The target is a DUF664 domain-containing protein from Amycolatopsis.

Target sequence: MPDRWSEDLFDSPFAGGTTWDVAGHTVIGAIEPAMIPVLRQGSEAVVHSAEGRIAEHRSGGPAPWDGSTLRTPMIWRAIHRSVMDELRDPRVDAELTWSIRATHAEFLGQLPASGGVVRLDTAEQVEIWLHALYDHHLLAHEIVGKPLDELPEEPDGDCAMSMWCQHTMSKIGAAADRAKPPRG

Starting nanobody, numbered sequentially along the chain: QVQLQESGGGLEQPGGSLRLSCATSGVSFIKFFMGWYRQAPGKQRELVATFFRGRGTAYADFVEGRFTISRDNAKNTVYLQMNGLRPEDTAVYYCHALVRFLGQPGLYRYWGQGTQVTVSS

Folding the sequences together gives this model.
């Protein structure tokens, strides 16, 4: 385990540790081994759901989002609440779906097998991680059933994943802000 | 706080070309949407082209393949290459971003100041 990951927590008793730092232009992190299967399983679920929605688009399109939760898979219900109702255009939905699938597929390829170092060498890789972790954050909220603006200040076991995602995104973002772009 | 800095508008003849640029700066944020809207006098603001989640793109039907959105992530800049300009493309073009700030709930919408594109016969 990295020596610094517990010190990089925001004093949250609910977050598993992550450590993120900068080497030149690279954002480098370490993820607690116990979190890897959780992240993998969640992102695999997103990819599977996205593939199903892509197939629906090919078969004449899914029903546009209308605020109903009965016909929309839980993953897409969470994602739609995060990106505004104007995204109900089927063409935008299809492109967003492809983008979400691609993001999680690439994220899965970047996860270490266990207890490993993550290297984010480009701004694109950083964005992939931030978007994937945000989706994991949304999924944790949807499982708990609470709106994003009603997160408890002291998360229980059902909210621990959400808090871990938020703290990890913040650490990655701070490291990315310290990383200098490559010179021309 | 996010700042959007636009450039590249101007006067052009039909069939001509312009390239709009929009650079973002500010604290750490996730870009959900980053792109361009336009507004002609007396009309509502309408989508022209956008990136969403940094990867996917969407174009309005009226673009008809004439405009191309592109991105330089190292410069945090989005471009709109406008070819085959027509008089009906005359409008104020606005850079638009929908972002989430790290560590805060909610999504925030930002607009640039606008840049005039005029296509005259």
């Amino acid at each position: 385990m990295p020596d610094r990951w517990s010190e990089d927590l925001f004093d949250s008793p609910f977050a598993g540790g992550t450590t993120w730092d900068v080497a030149g232009h690279t954002v480098i992190g370490a993820i607690e081994p116990a979190m890897i299967p959780v992240l993998r399983q969640g992102s695999e679920a997103v990819v599977h759901s996205a593939e199903g929605r892509i197939a629906e688009h090919r078969s004449g399109g899914p029903a546009p989002w209308d605020g109903s939760t009965l016909r929309t898979p839980m993953i897409w219900r969470a994602i739609h609440r995060s990106v505004m109702d104007e995204l109900r255009d089927p063409r935008v939905d299809a492109e967003l779906t492809w983008s979400i699938r691609a993001t999680h597929a690439e994220f899965l390829g970047q996860l270490p097998a266990s207890g490993g170092v993550v290297r984010l060498d480009t701004a694109e890789q950083v964005e992939i991680w931030l978007h994937a972790l945000y989706d994991h954050h949304l999924l944790a909220h949807e499982i708990v059933g609470k709106p994003l603006d009603e997160l408890p200040e002291e998360p229980d076991g059902d909210c621990a994943m959400s808090m871990w995602c938020q703290h990890t995104m913040s650490k990655i973002g701070a490291a990315a802000d310290r990383a200098k772009p490559p010179r021309g | 706080q996010v700042q959007l800095q636009e450039s590249g508008g101007g006067l052009e003849q039909p069939g001509g070309s312009l390239r709009l640029s929009c650079a973002t700066s500010g604290v750490s944020f996730i870009k959900f949407f980053m792109g361009w809207y336009r507004q002609a006098p007396g009309k509502q603001r309408e989508l022209v082209a956008t990136f969403f989640r940094g990867r996917g793109t969407a174009y309005a039907d009226f673009v008809e393949g004439r405009f191309t959105i592109s991105r330089d992530n190292a410069k945090n800049t989005v471009y709109l290459q406008m070819n085959g300009l027509r008089p009906e493309d005359t409008a104020v073009y606005y850079c638009h971003a929908l972002v989430r700030f790290l560590g805060q709930p909610g999504l925030y919408r930002y607009w640039g100041q606008g840049t005039q594109v005029t296509v005259s016969s």

The structures and outcomes here come from computational prediction, and no binding has been measured.

What happens with a swap of R to A at position 53, in the binder's CDR2? The arginine lies against the target's L96, I100 and H131, hydrogen-bonds to the H131 backbone and forms a salt bridge with D135.

Prediction: The variant is predicted to bind far worse, with no reliable placement on the target. Alanine probably lacks both the reach and the charge this site needs. The starting nanobody remains the working design.

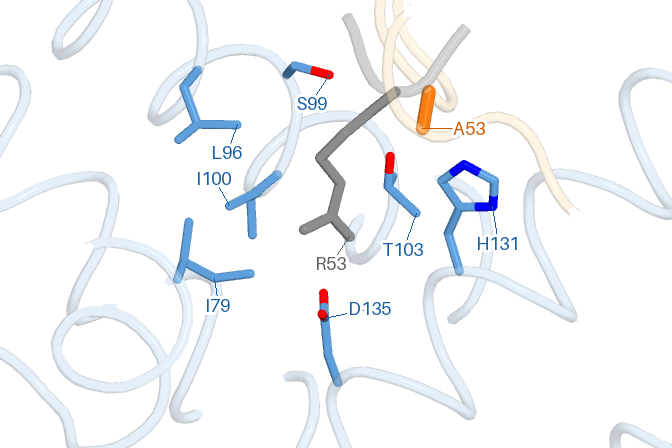
R to A at position 53 near L96, I100, H131 and D135, with the old side chain gray, the new one orange and target residues blue. Throughout, dashed lines are the polar contacts of just the one model drawn; the text goes by what most predictions agree on, which may be fewer bonds.

How does R to I at position 109 fare? This CDR3 arginine forms a salt bridge with the target's E86.

Prediction: The swap is computed to be unfavorable and is dropped. No dependable pose emerges, perhaps because isoleucine cannot pair with the acid.

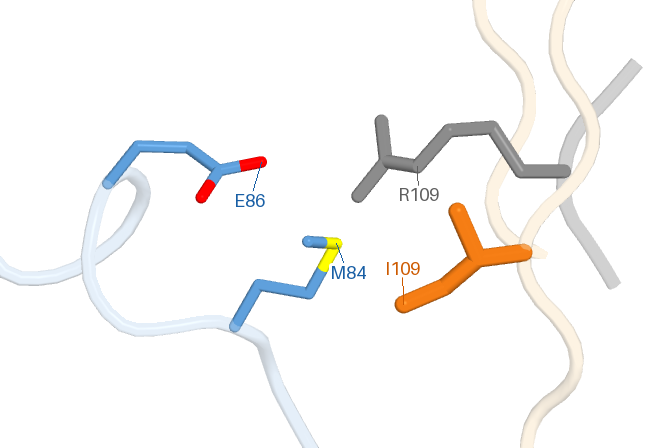
R to I at position 109, with the target's M84 and E86.

What about G to D at position 103, a CDR3 glycine with no consistent target contact?

Prediction: The result is essentially neutral, and the glycine stays. Aspartate only grazes the target's Q166 and S170, so it seems to add little. Binder N73 and L102 lose their packing against E124 and M169, respectively.

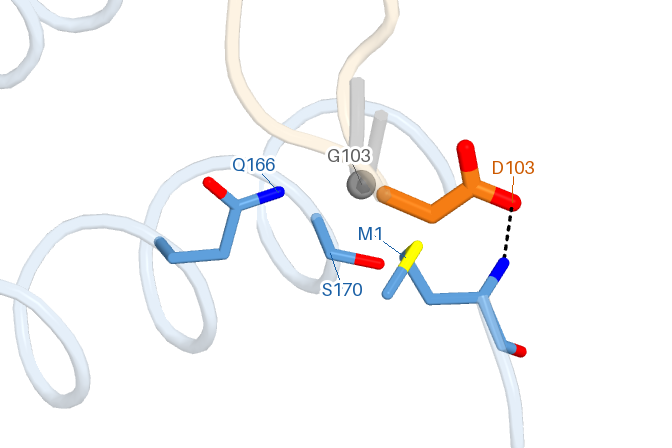
G to D at position 103, with the target's Q166 and S170.

What follows from G to L at position 54, where the CDR2 glycine just brushes the target's E127?

Prediction: This variant is predicted to bind better and becomes the working design. Leucine rests against E127 and I128, probably filling space that glycine leaves empty. Binder R55 and G56 gain backbone hydrogen bonds to S99, and R55 gains a salt bridge with E124. Framework R71 loses its bridge to E127, and N73 its packing on E124.

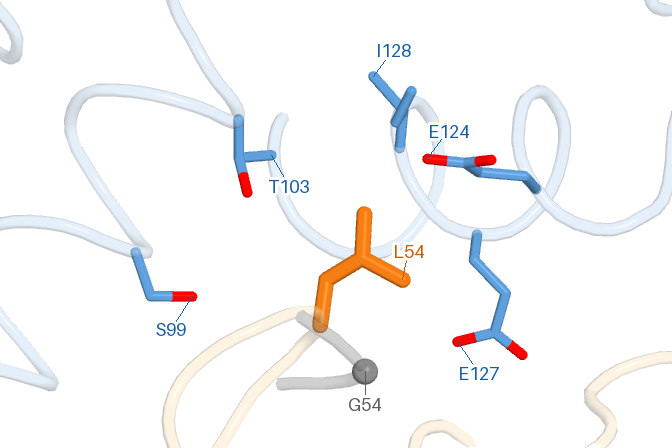
G to L at position 54, with the target's S99, E124, E127 and I128.

How does the same site take L to W at position 54, replacing the leucine that meets the target's E127 and I128?

Prediction: Tryptophan is computed to be unfavorable, so leucine stays. The ring reaches A102, T103, E106, E124, I128 and H131 and hydrogen-bonds to T103. However, binder R55 loses its salt bridge with E106, and G56 its bond to S99. The extra bulk may displace its neighbors, costing more than the wider contact earns.

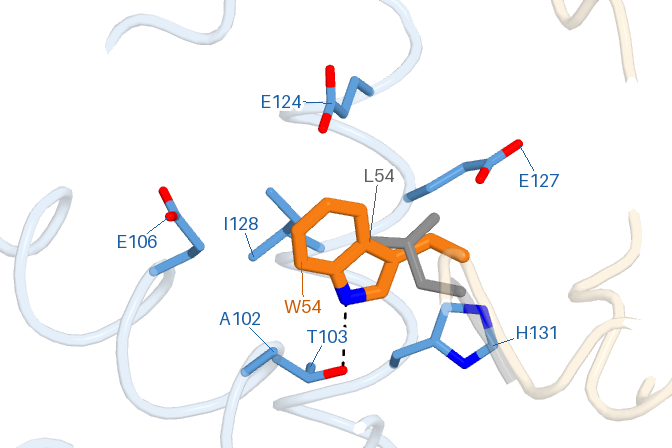
L to W at position 54, with the target's T103, E106, I128 and H131.

What if a trial combines S to E at position 28 with T to F at position 57? The CDR1 serine hydrogen-bonds to the target's D177, while the CDR2 threonine only skims E95.

Prediction: The pair is computed to be strongly unfavorable and is discarded. Glutamate forms a salt bridge with the target's K180 but sits against the like-charged D177. Phenylalanine still hardly meets E95, and binder G56 loses its bond to S99. Repulsion is plausible, though neither swap can be blamed separately.

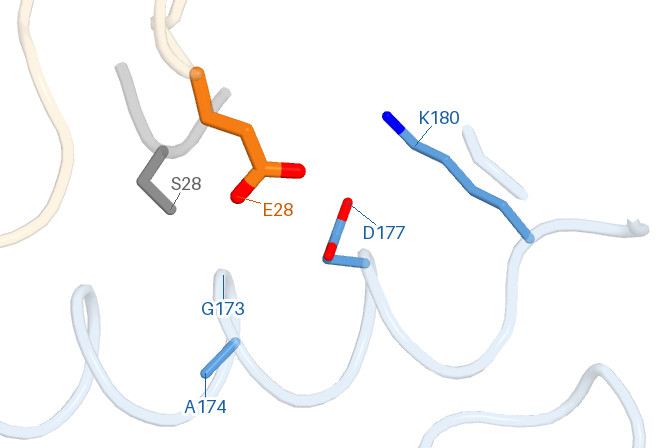
S to E at position 28, with the target's D177 and K180.

What does F to L at position 32 do? This CDR1 phenylalanine leans on the target's Y134.

Prediction: The variant is predicted to bind far better and takes over as the working design. Leucine also leans on Y134, while binder R53 loses its packing against L96 and a hydrogen bond to H131. These contacts do not explain the gain, although a smaller nonpolar side chain may fit more comfortably.

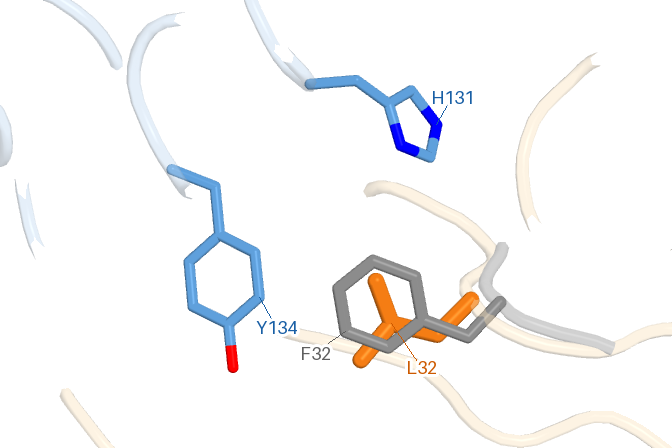
F to L at position 32, with the target's H131 and Y134.

How do R to Y at position 55 and G to D at position 56 fare together? Both CDR2 residues hydrogen-bond through their backbones to the target's S99. The arginine also lies along W98 and S99 and forms salt bridges with E106 and E124.

Prediction: Binding is predicted to be much worse, with no trustworthy pose, and neither swap is kept. Removing a positive charge and adding a negative one probably suits this acidic patch poorly, but their separate effects are unknown.

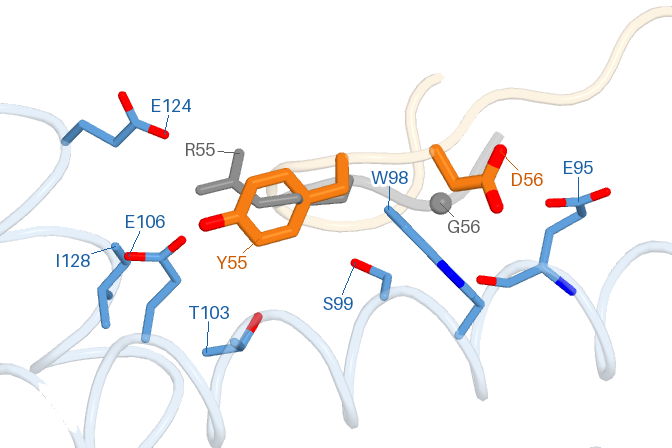
R to Y at position 55 and G to D at position 56, with the target's E95, S99, E106 and E124.

What comes of L to V at position 54? The leucine now contacts the target's E127, I128 and H131.

Prediction: Valine is computed to be strongly unfavorable, giving no convincing pose, and leucine remains. Lost reach is probably not the whole reason, since glycine allows a pose here. Valine's branching next to the backbone may also strain the loop.

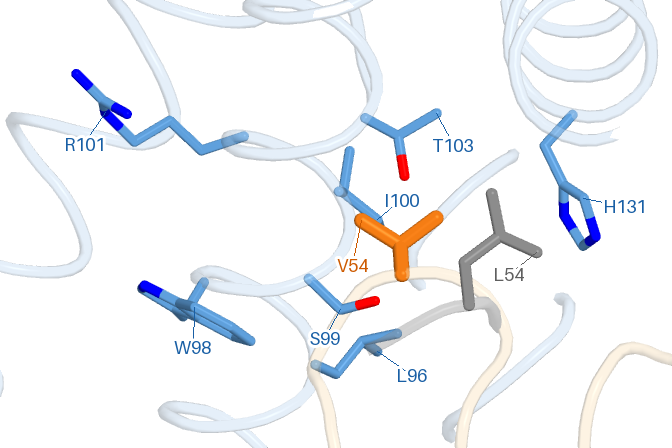
L to V at position 54, overlaid on the earlier design's pose, with the target's S99, I100, T103 and H131.

What is the effect of G to H at position 106, a CDR3 glycine that lightly touches the target's E154?

Prediction: The variant is predicted to bind worse and is set aside. Histidine settles against the target's D149, which does not explain the decline. The loop may need glycine's flexibility.

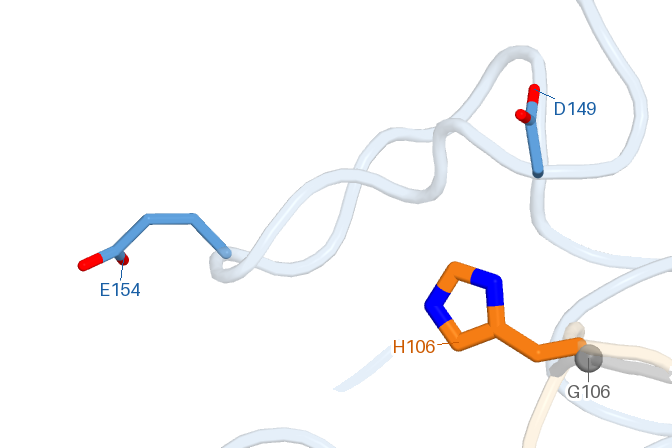
G to H at position 106, with the target's D149 and E154.

How does L to N at position 32 turn out, replacing the leucine against the target's Y134?

Prediction: This swap is computed to be highly unfavorable and is not kept. Asparagine leaves Y134 and merely grazes S82 and H131. Binder R100 trades a hydrogen bond to Q166 for one to Y134, and L54 shifts from H131 toward E124. Asparagine is close to leucine in size, so its polarity is the likely problem.

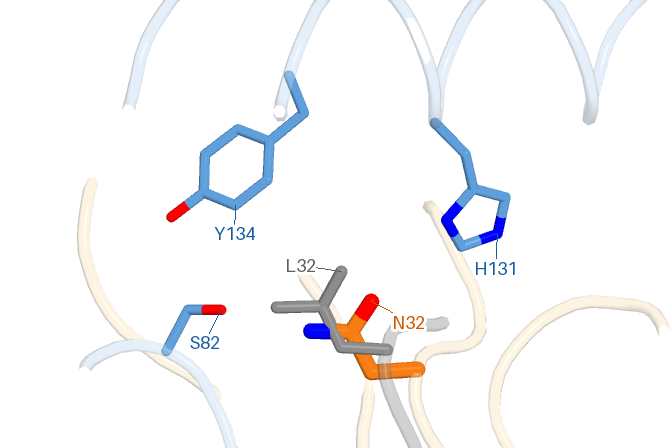
L to N at position 32, with the target's S82, H131 and Y134.

What happens when F to V at position 52 accompanies G to D at position 103? The CDR2 phenylalanine contacts the target's L87, V92, E95 and L96, and its backbone bonds to S99. The glycine brushes S170.

Prediction: The combination is computed to be favorable, and both swaps enter the working design. Valine keeps E95, L96 and the S99 bond, while aspartate hardly touches S170. Binder F33 now reaches V92, R55 meets A102, and the L54 backbone bonds to S99. The smaller valine may let the loop settle closer. It is the likelier contributor, since aspartate alone was neutral in an earlier design, but valine is never tried alone.

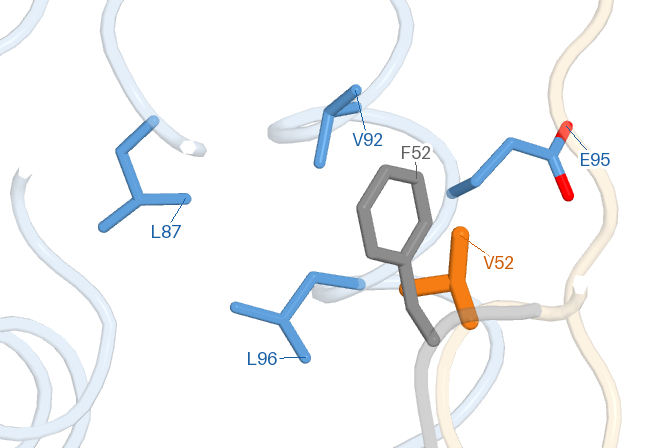
F to V at position 52, with the target's L87, V92, E95 and L96.

What about G to S at position 56, where the glycine backbone hydrogen-bonds to the target's S99?

Prediction: Computed binding is about the same, so glycine is retained. Serine touches and hydrogen-bonds to the target's E95, while the S99 bond and binder T57's backbone bond to E95 disappear. The gains and losses appear to cancel.

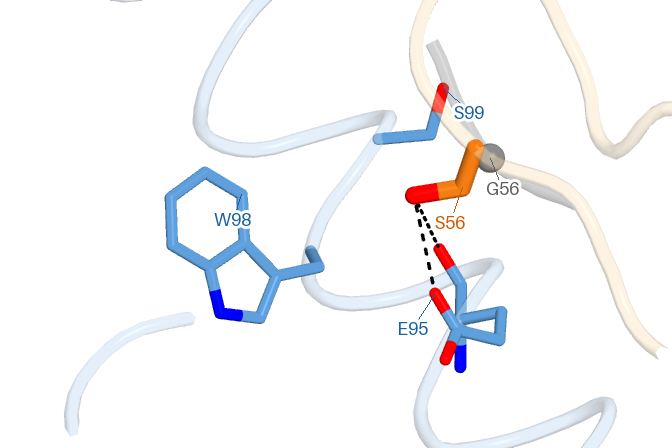
G to S at position 56, with the target's E95, W98 and S99.

How does R to L at position 53 compare? The arginine now lies against the target's I100, H131 and Y134, with a hydrogen bond to H131 and a salt bridge to D135.

Prediction: With leucine the nanobody is predicted to bind worse, so arginine stays. Leucine nestles among L96, S99, I100 and H131 but makes neither polar link, and binder L54 and R55 lose their backbone bonds to S99. Together with the larger loss for alanine, this suggests that nonpolar bulk does only part of arginine's job.

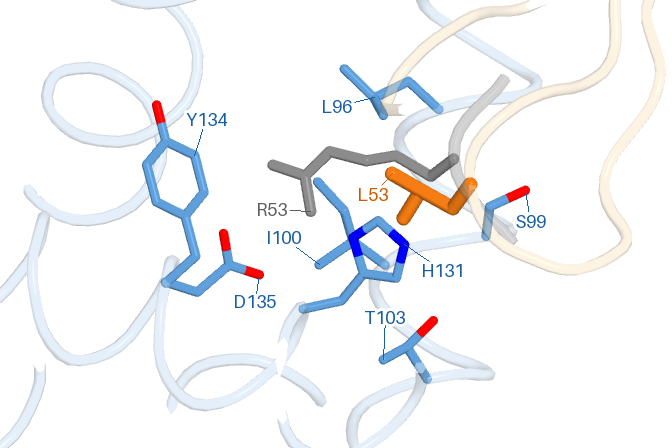
R to L at position 53, with the target's L96, I100, H131 and D135.

What results from L to N at position 107, a CDR3 leucine resting on the target's S82?

Prediction: The swap is computed to be roughly neutral and is not carried forward. Asparagine hydrogen-bonds to the target's Y134 and the S82 backbone. Binder R109 gains a salt bridge with D85 as R100 loses its bridge to E154. This site seems to accept either polar bonds or nonpolar packing.

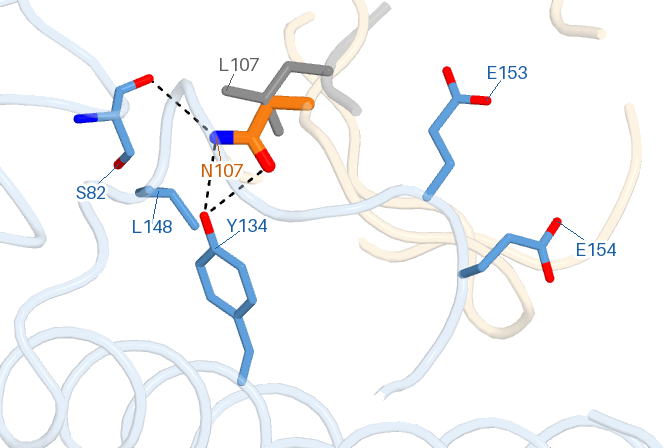
L to N at position 107, with the target's S82, Y134 and E154.

What if L to A at position 32 is paired with R to K at position 53? The leucine sits on the target's Y134, and the arginine engages I100, H131, Y134 and D135.

Prediction: The variant is predicted to bind far worse, leaving the working design unchanged. The pose moves, alanine makes no lasting contact, and lysine only skims S99 and H131, with no bridge to D135. Binder I30, R100 and L102 lose contacts with Y134, E154 and M169, respectively. Both swaps plausibly loosen the hold around H131 and Y134, but their shares cannot be separated.

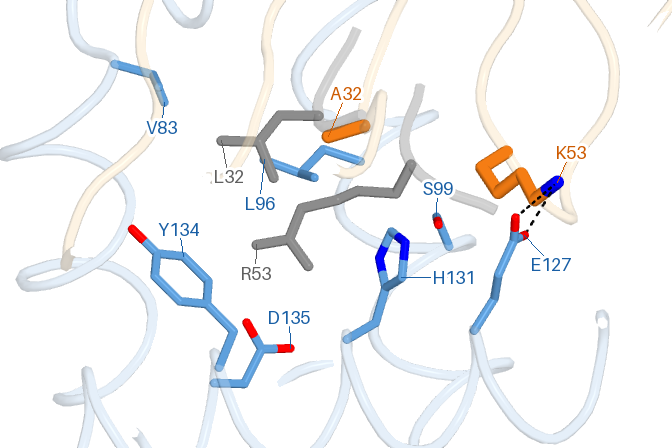
L to A at position 32 and R to K at position 53, with the target's S99, H131, Y134 and D135.

The best design overall carries L32, V52, L54 and D103. It is predicted to bind far better than the start, with a confidently modelled interface.

Final sequence: QVQLQESGGGLEQPGGSLRLSCATSGVSFIKLFMGWYRQAPGKQRELVATFVRLRGTAYADFVEGRFTISRDNAKNTVYLQMNGLRPEDTAVYYCHALVRFLDQPGLYRYWGQGTQVTVSS

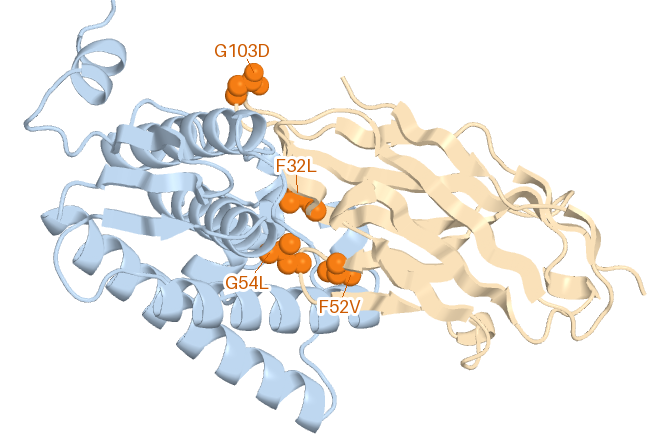
The final complex, with the target pale blue, the binder pale orange and side chains that differ from the start as orange spheres.

The predictions favor a binder whose CDR1 and CDR2 grip the target's helices around E95 to I100 and E127 to D135. Binder position 53 needs arginine's length and charge to span I100, H131 and D135. Leucine does best at position 32, against Y134, and at position 54, against E127, I128 and H131. Valine appears to suit position 52, beside E95 and L96, and the CDR2 backbone lies close enough to bond to S99. Positive charges facing the target's acids also seem worth keeping, with R55 at E106 and E124 and R109 at E86.

Binder positions 103 and 107 look more tolerant, and position 56 accepts serine. The predictions argue against asparagine at 32, valine or tryptophan at 54, histidine at 106, and nonpolar replacements at 53 or 109. Less certainly, because those swaps come in pairs, they discourage acidic side chains at 28 and 56, near the target's own acids.